Binder Design Against a Bacterial Deaminase: Edits to a 72-Residue Minibinder

The target is a deaminase from bacteria, and the sequence shown may be one domain of it.

Target sequence: MANLELINPKSAPKPVGPYSTAVVLNNGFLFLSGQIAIDPKTGEMKGENVKEQAEVIFLNILNILNELGYKKEDIFKCVVYLKKMSDFKDMNSVYESFFEGHKPVRTTVEVSNLPKDALVEIEISAYKG

Starting binder sequence: EEEEEEEEKVRRALFLAILYLYRNGPSGSVSKEDLRDAYEVALSSNSKEAMAAAKKLVKRFLEELERRRRRR

Modelled complex:
């Protein structure tokens, strides 16, 4: 019996490498690959600063969740990767607006580089059951 | 600088409107697809026309929300 489904959602940017965008477990867990600010229609990076990039990322995540039957309140964990920790306050502003009082567990770290020179990458995990 | 703040306000209003529709479902003639299209255009263009169109869409969205609240 299959315990998981690897999915490249229609509403998500196409993977540019050997990975899937999402995995759904038969018990209701969902894990997404880390998201960067790519326009799913054109495949191009969007946003000139961390706020704009975070907005695009969260809109993409929301589209993916909706396509897969999840709500943002089903997100229980976020990992935020920042190119510069000095962008934390701006990233957090968008993050707070997105979640509106829902408070997943969270890790935020600074990294040496991100794909496509992104300023931020966000990885979410969700559960419904 | 003043123009950039106005553009940011419009873009953020579109972002919040999209979030609202995902949470609450359709609320009138303005769809989340319409709002996302306007958001993407506003993000990649600084044109006066794109910004005016985005503002008009946000205004229509808010007016439809106001009408729903009054009707209960």
């Amino acid at each position: 019996m299959a315990n998981l489904e690897l999915i490249n959602p229609k509403s998500a940017p196409k993977p540019v490498g050997p990975y899937s965008t999402a995995v759904v477990l038969n018990n209701g867990f969902l894990f997404l690959s880390g998201q960067i600010a790519i326009d799913p229609k054109t495949g191009e990076m969007k946003g000139e600063n961390v706020k704009e990039q975070a907005e695009v990322i969260f809109l993409n995540i929301l589209n993916i969740l909706n396509e897969l039957g999840y709500k943002k309140e089903d997100i229980f964990k976020c990992v935020v990767y920042l190119k510069k920790m000095s962008d934390f306050k701006d990233m957090n502003s968008v993050y707070e607006s997105f979640f509106e009082g829902h408070k997943p567990v969270r890790t935020t770290v600074e990294v040496s580089n991100l794909p496509k020179d992104a300023l931020v990458e966000i990885e979410i995990s969700a559960y419904k059951g | 600088e003043e123009e950039e703040e106005e553009e940011e306000k419009v873009r953020r209003a579109l972002f919040l409107a999209i979030l609202y529709l995902y949470r609450n479902g359709p609320s009138g003639s303005v769809s989340k697809e319409d709002l996302r299209d306007a958001y993407e255009v506003a993000l990649s263009s600084n044109s006066k026309e794109a910004m005016a169109a985005a503002k008009k869409l946000v205004k229509r969205f808010l007016e439809e929300l106001e009408r729903r609240r009054r009707r209960r």

Every structure, contact and effect on binding described here is computed, a reasonable estimate from a structure prediction model at best, and nothing was measured in the laboratory.

Step 1. Two edits were made to the starting design: lysine in place of Arg12 and alanine in place of Tyr39. Arg12, on the binder's first helix, made light contact with the target's Glu55, Ser93 and Ser97. Tyr39, on the second helix, packed against Glu55, Val56 and Leu59 and hydrogen-bonded to Glu55. Together the edits were predicted to impair binding severely, and the starting design remained the working design. The variant had no reliably predicted placement on the target, so there are no new contacts to read. Alanine is too small to replace the tyrosine's packing and cannot make its hydrogen bond, which probably contributed, though the lysine edit was not tested separately.

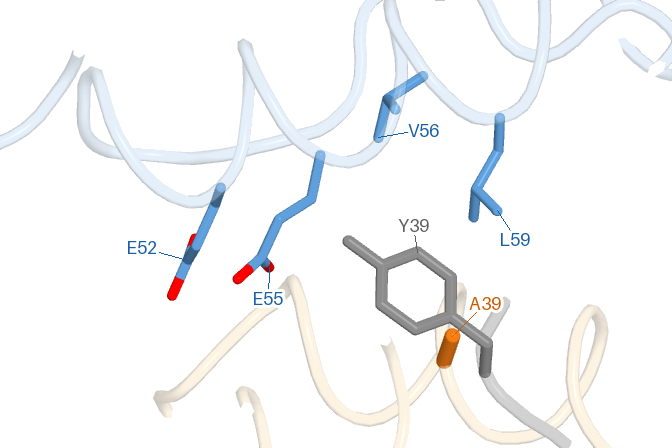
Alanine in place of the binder's Tyr39, with the old side chain in gray, the new one in orange and the target's Glu52, Glu55, Val56 and Leu59 in blue. In every panel, a dashed line is a polar contact in that particular model; the text follows the consensus of the predictions, so the two can differ.

Step 2. Three edits on the first helix came next: proline in place of Glu8, leucine in place of Phe15 and tyrosine in place of Arg23. Glu8 formed a salt bridge with the target's Lys51. Phe15 packed against Glu55, Phe58, Leu59, Val94 and Phe98, while Arg23 had no steady contact. Predicted affinity was far lower, and the edits were dropped. Again the model gave no dependable pose. Proline tends to disrupt a helix and carries no charge to pair with Lys51, so it is a plausible contributor, but the three effects cannot be separated.

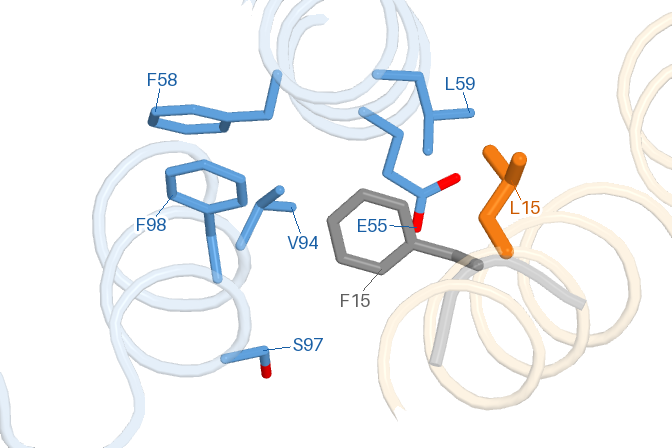
Leucine in place of Phe15, laid onto the earlier design's pose, with the target's Glu55, Phe58, Leu59, Val94, Ser97 and Phe98.

Step 3. Valine in place of Leu19 was combined with asparagine in place of Tyr22, both on the first helix. Leu19 packed against the target's Phe98. Tyr22 packed against Leu62, Asn63 and Asn66 and hydrogen-bonded to Asn63. The pair was predicted to improve binding and became the working design. Val19 now made light contact with Leu62, Lys72, Phe98 and Glu100, while Asn22 packed against Leu62 and hydrogen-bonded to Asn66. One possible reading is that smaller side chains fit this stretch better, but the contact list alone does not explain the gain or divide it between the edits.

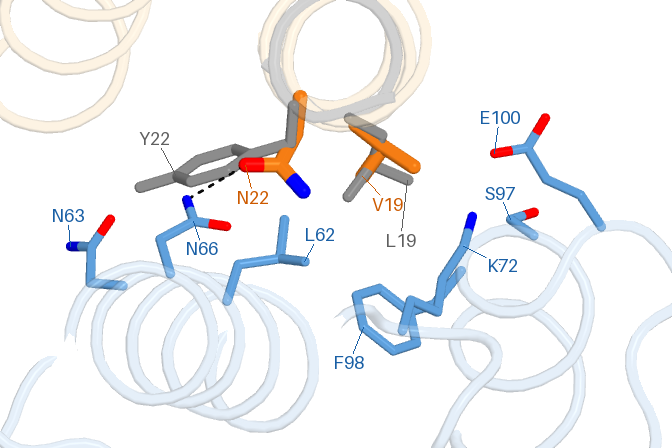
Asparagine in place of Tyr22 and valine in place of Leu19, with the target's Leu62, Asn63, Asn66, Lys72, Ser97, Phe98 and Glu100.

Step 4. Phenylalanine was placed at position 19, replacing the new valine, and lysine replaced Glu40 on the second helix. Val19 had only its light contacts with Leu62, Lys72, Phe98 and Glu100. Glu40 sat near the target's Asp39, a pairing of like charges. This combination was predicted to impair binding greatly, so the working design kept Val19 and Glu40. No trustworthy pose was available. Since lysine near Asp39 should be favorable by charge, the bulk of phenylalanine is the likelier problem, though this remains an inference.

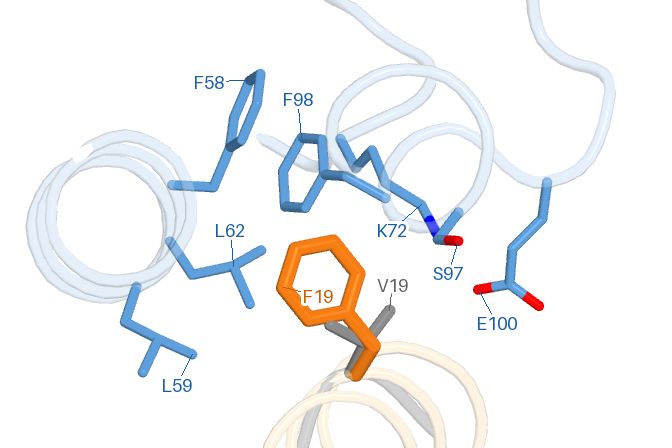
Phenylalanine in place of Val19, laid onto the earlier design's pose, with the target's Phe58, Leu59, Leu62, Lys72, Ser97, Phe98 and Glu100.

Step 5. A single edit put leucine in place of Glu8, the first-helix residue that formed a salt bridge with the target's Lys51. Predicted affinity dropped sharply, and Glu8 was retained. Leu8 made no steady contact with the target, and the binder's Arg12 also lost a salt bridge with Glu55. The likely reason is charge: leucine cannot pair with Lys51.

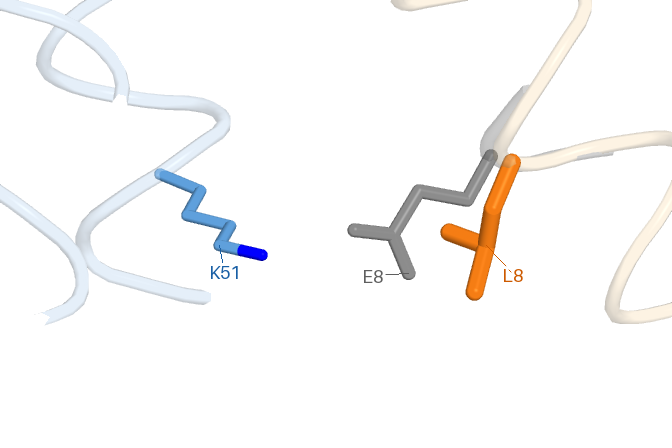
Leucine in place of Glu8, with the target's Lys51.

Step 6. Arginine in place of Glu7 was another single edit on the first helix. Glu7 had no steady contact with the target. The edit was predicted to improve binding, and it was carried forward. Arg7 formed a salt bridge with the target's Glu52, a natural match of opposite charges and the probable source of the gain. Nearby, Arg12 exchanged its salt bridge with Glu55 for hydrogen bonds to Ser93, including one to that residue's backbone, and the binder's Glu4 came close to Glu52, a like charge.

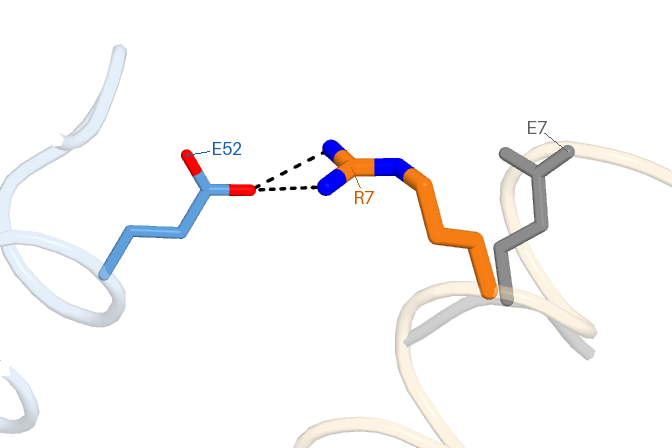
Arginine in place of Glu7, with the target's Glu52.

Step 7. Position 15 was then tested alone, with arginine in place of Phe15. The phenylalanine packed against the target's Glu55, Phe58, Leu59, Val94 and Phe98. Binding was predicted to be far weaker, and Phe15 stayed. The model could not place the variant with confidence. A charged side chain is poorly suited to a largely nonpolar surface, which probably accounts for the loss.

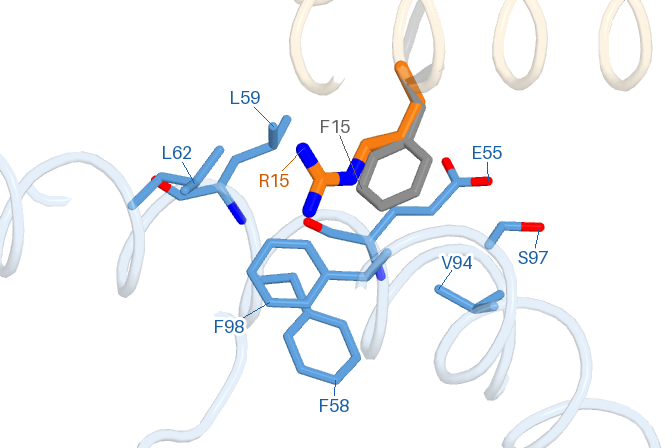
Arginine in place of Phe15, laid onto the earlier design's pose, with the target's Glu55, Phe58, Leu59, Leu62, Val94, Ser97 and Phe98.

Step 8. Asparagine in place of Phe15 asked whether an uncharged polar residue could serve there, against the same five target residues. It too was predicted to impair binding severely, leaving the working design unchanged. No dependable pose emerged. Asparagine is smaller than phenylalanine as well as polar, so it likely forfeits much of the nonpolar packing.

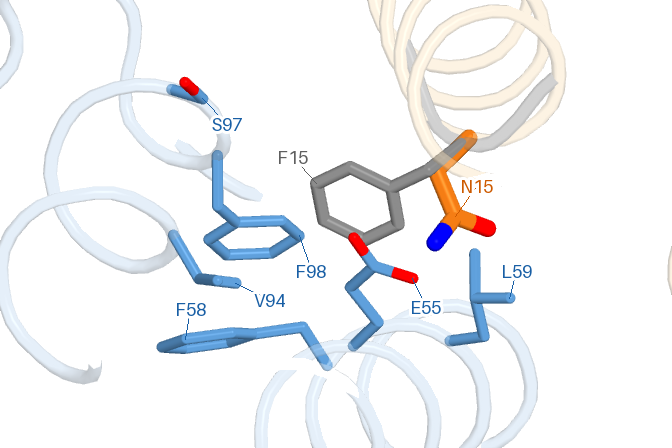
Asparagine in place of Phe15, laid onto the earlier design's pose, with the target's Glu55, Phe58, Leu59, Val94, Ser97 and Phe98.

Step 9. Three edits were combined: tyrosine in place of Arg7, arginine in place of Lys32 and valine in place of Glu40. Arg7 held its salt bridge with the target's Glu52, Lys32 lightly touched Asn66, and Glu40 lay near the like-charged Asp39. Predicted affinity was essentially unchanged, and the edits were not adopted. Tyr7 hydrogen-bonded to Glu52, Arg32 kept the light contact with Asn66, and Val40 lightly touched Asp39. Elsewhere, Arg12 lost its hydrogen bonds to Ser93, while the binder's Arg23 and Asp37 gained salt bridges with Glu100 and Lys41. These gains and losses may have offset one another.

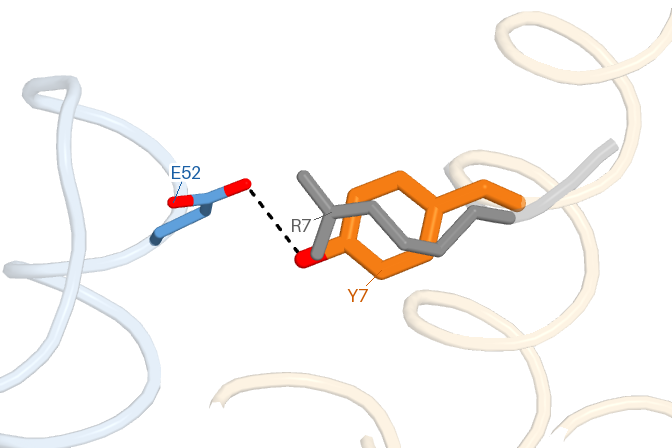
Tyrosine in place of Arg7, with the target's Glu52.

Step 10. Histidine in place of Arg12, arginine in place of Phe15 and tyrosine in place of Ile18 were made together on the first helix. Arg12 hydrogen-bonded to Ser93, including its backbone, and to Ser97. Phe15 had its usual nonpolar packing, and Ile18 packed against Leu59. The set was predicted to impair binding drastically and was rejected. There was no reliable pose. Arginine at position 15 had already failed alone in the predictions, so it probably weighed heavily here, while the other two edits remain unjudged.

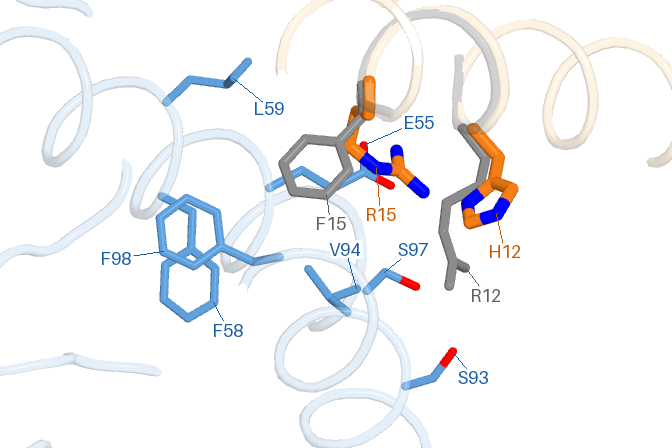
Arginine in place of Phe15 and histidine in place of Arg12, laid onto the earlier design's pose, with the target's Glu55, Phe58, Leu59, Ser93, Val94, Ser97 and Phe98.

Step 11. Lysine replaced both Arg11 and Arg36, and phenylalanine replaced Glu40. Arg11, on the first helix, packed against the target's Glu52 and formed salt bridges with Glu52 and Glu55. On the second helix, Arg36 packed against Leu59 and Glu40 sat near Asp39. The outcome was predicted to be about level with the working design, which was kept. Lys11 retained the salt bridge with Glu52 but not the one with Glu55, Lys36 hydrogen-bonded to Asn63, and Phe40 packed against Asp39, Lys46 and Val56. Retaining positive charge at position 11 may have limited the damage, with the new packing by Phe40 as a possible offset.

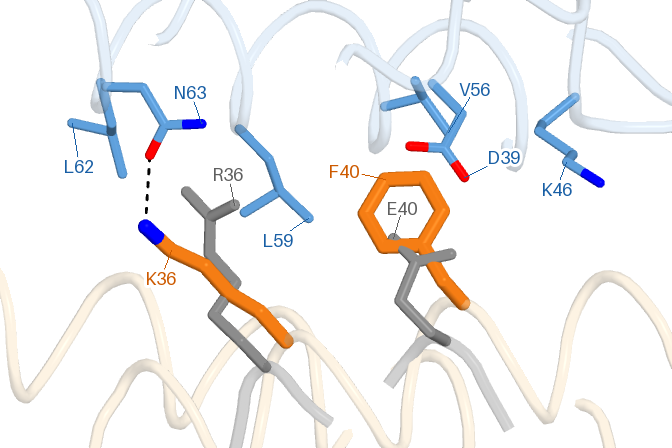
Phenylalanine in place of Glu40 and lysine in place of Arg36, with the target's Asp39, Lys46, Val56, Leu59, Leu62 and Asn63.

Step 12. Here methionine replaced Arg11, leucine replaced Phe15 and isoleucine replaced Leu43. Arg11 paired with the target's Glu52 and Glu55, Phe15 packed into its nonpolar surroundings, and Leu43, on the second helix, packed against Lys46 and Glu52. Predicted affinity was much lower, and nothing was carried forward. The pose could not be trusted. Methionine removes the charge that paired with two glutamates, a likely cost, but the edits cannot be ranked against one another.

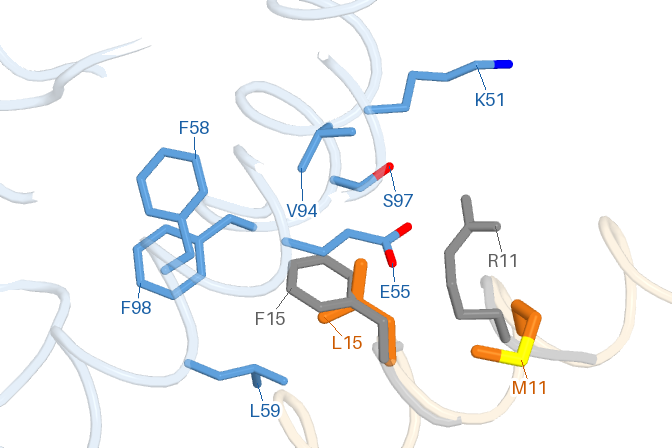
Leucine in place of Phe15 and methionine in place of Arg11, laid onto the earlier design's pose, with the target's Lys51, Glu55, Phe58, Leu59, Val94, Ser97 and Phe98.

Step 13. Tyrosine in place of Arg7 returned, now with phenylalanine in place of Tyr39. Arg7 was salt-bridged to the target's Glu52. Tyr39 hydrogen-bonded to Glu55 and packed against Glu55 and Leu59. The pair was predicted to impair binding, and the working design stood. Tyr7 only lightly touched Glu52. Phe39 packed against Glu55, Val56 and Leu59 but had no hydroxyl with which to keep the hydrogen bond. That loss is a reasonable suspect, as is the missing salt bridge at position 7.

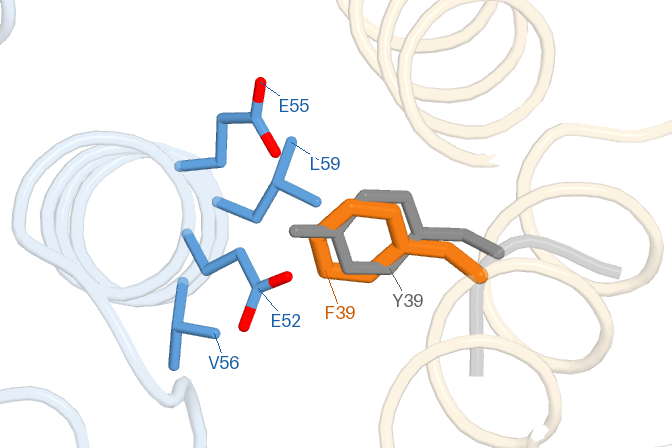
Phenylalanine in place of Tyr39, with the target's Glu52, Glu55, Val56 and Leu59.

Step 14. Serine replaced both Glu1 and Arg12, and aspartate replaced Glu40. Glu1, in the loop at the start of the chain, touched nothing steadily. Arg12 hydrogen-bonded to the target's Ser93, including its backbone, and to Ser97, while Glu40 sat near Asp39. The trio was predicted to improve binding and became the working design. Ser12 made only light contact with Glu55, and neither Ser1 nor Asp40 had a steady contact. Tyr39 and Leu43 both gained packing on Val56, though the binder's Leu16 lost its packing on Ser97. The added packing may have helped, but the contacts do not clearly explain the gain or assign it to one edit.

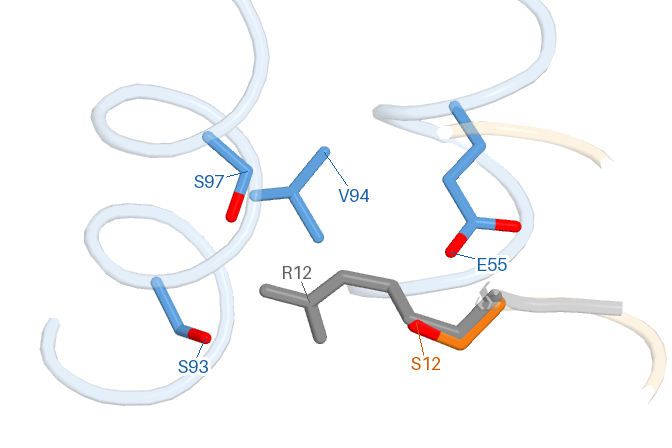
Serine in place of Arg12, with the target's Glu55, Ser93, Val94 and Ser97.

Step 15. Histidine in place of Phe15 tested an aromatic but more polar ring at the position packed against the target's Glu55, Phe58, Leu59, Val94 and Phe98. It was predicted to impair binding severely, so phenylalanine remained. No confident placement was obtained. Aromaticity alone seems insufficient, and histidine's polarity is the likely drawback.

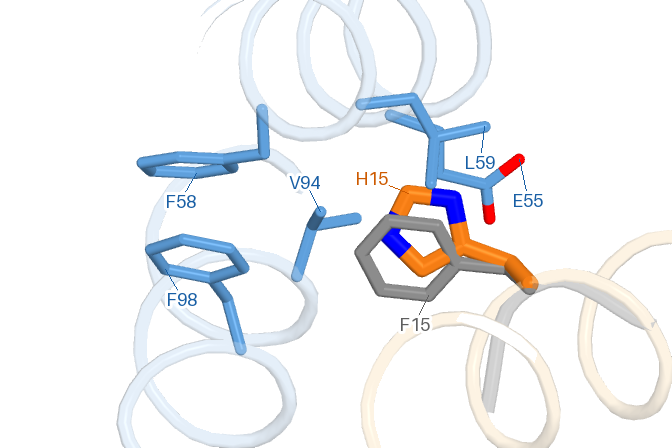
Histidine in place of Phe15, laid onto the earlier design's pose, with the target's Glu55, Phe58, Leu59, Val94 and Phe98.

Step 16. Glutamine in place of Arg11 was paired with methionine in place of Asn22. Arg11 made salt bridges with the target's Glu52 and Glu55, and Asn22 packed against Leu62 and hydrogen-bonded to Asn66. Predicted affinity was far lower, and both edits were discarded. The variant lacked a dependable pose. Glutamine cannot form a salt bridge and methionine's side chain cannot replace asparagine's hydrogen bond, so either edit, or both, could be responsible.

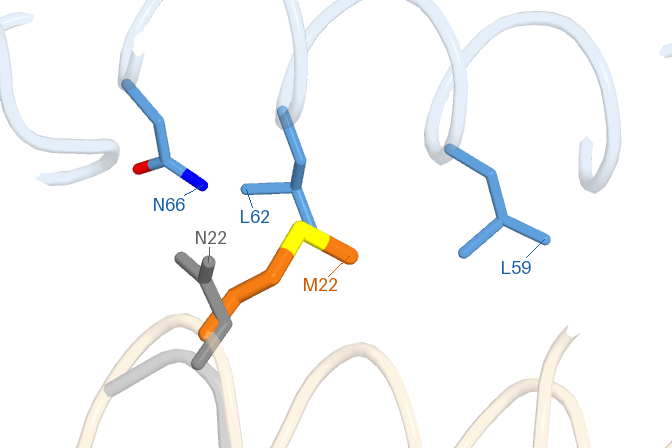
Methionine in place of Asn22, laid onto the earlier design's pose, with the target's Leu59, Leu62 and Asn66.

Step 17. Lysine in place of Arg23, on the first helix, was combined with leucine in place of Glu64, on the third. Arg23 formed salt bridges with the target's Glu73 and Glu100, and Glu64 had no steady contact. The edits were predicted to impair binding, and neither was kept. Lys23 held the salt bridge with Glu73 but lost the one with Glu100, and Leu43 no longer packed against Val56. The lost charge pairing is a plausible cause, though Leu64, still without contact, cannot be excluded.

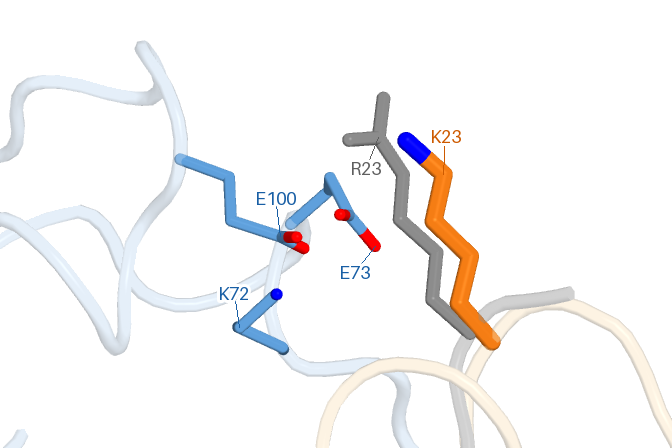
Lysine in place of Arg23, with the target's Lys72, Glu73 and Glu100.

The best design overall was the one reached in Step 14, predicted to bind far better than the start. It carries Ser1, Arg7, Ser12, Val19, Asn22 and Asp40.

Final binder sequence: SEEEEEREKVRSALFLAIVYLNRNGPSGSVSKEDLRDAYDVALSSNSKEAMAAAKKLVKRFLEELERRRRRR

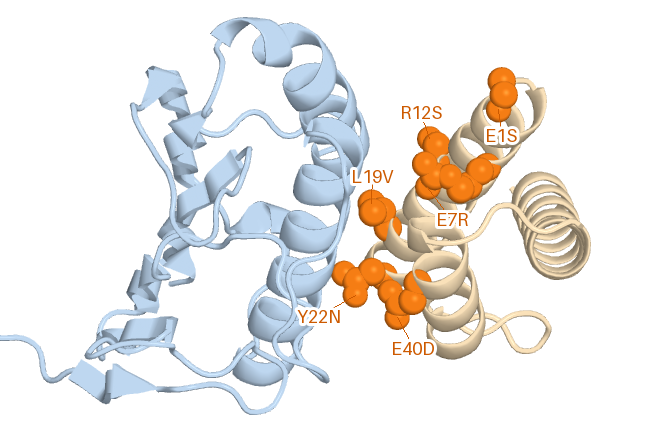
The whole final complex, with the target in pale blue, the binder in pale orange and the side chains that differ from the start shown as orange spheres.

What this target wants from a binder, as far as the predictions go, is a nonpolar anchor surrounded by well-matched charges. The clearest requirement is at position 15, where phenylalanine packs against the target's Phe58, Leu59, Val94 and Phe98. Arginine, asparagine and histidine each failed there alone in the predictions; leucine appeared only in failed combinations, so it is doubtful rather than excluded.

Around that anchor, the predictions favor positive charge facing the target's glutamates. Arginine at position 7 was the one gain isolated to a single edit, and it pairs with Glu52. Arginine at position 11 pairs with Glu52 and Glu55; lysine was tolerated in company, while uncharged replacements appeared only in sets that failed. At position 23, arginine reaches both Glu73 and Glu100 and looks preferable to lysine. Glutamate at position 8 is also worth keeping, since leucine alone was costly, although its salt bridge with Lys51 is absent from the final design's main contacts.

On the second helix, tyrosine at position 39 suits a site needing both packing and a hydrogen bond to Glu55, and Leu43 adds packing on Lys46, Glu52 and Val56. Farther along the first helix, the predictions favor modest side chains: valine at 19 and asparagine at 22, with bulky phenylalanine at 19 and nonpolar methionine at 22 best avoided, though each was tested only in company. Positions 12 and 40 seem more permissive, and the benefit of their final residues, Ser12 and Asp40, remains unexplained.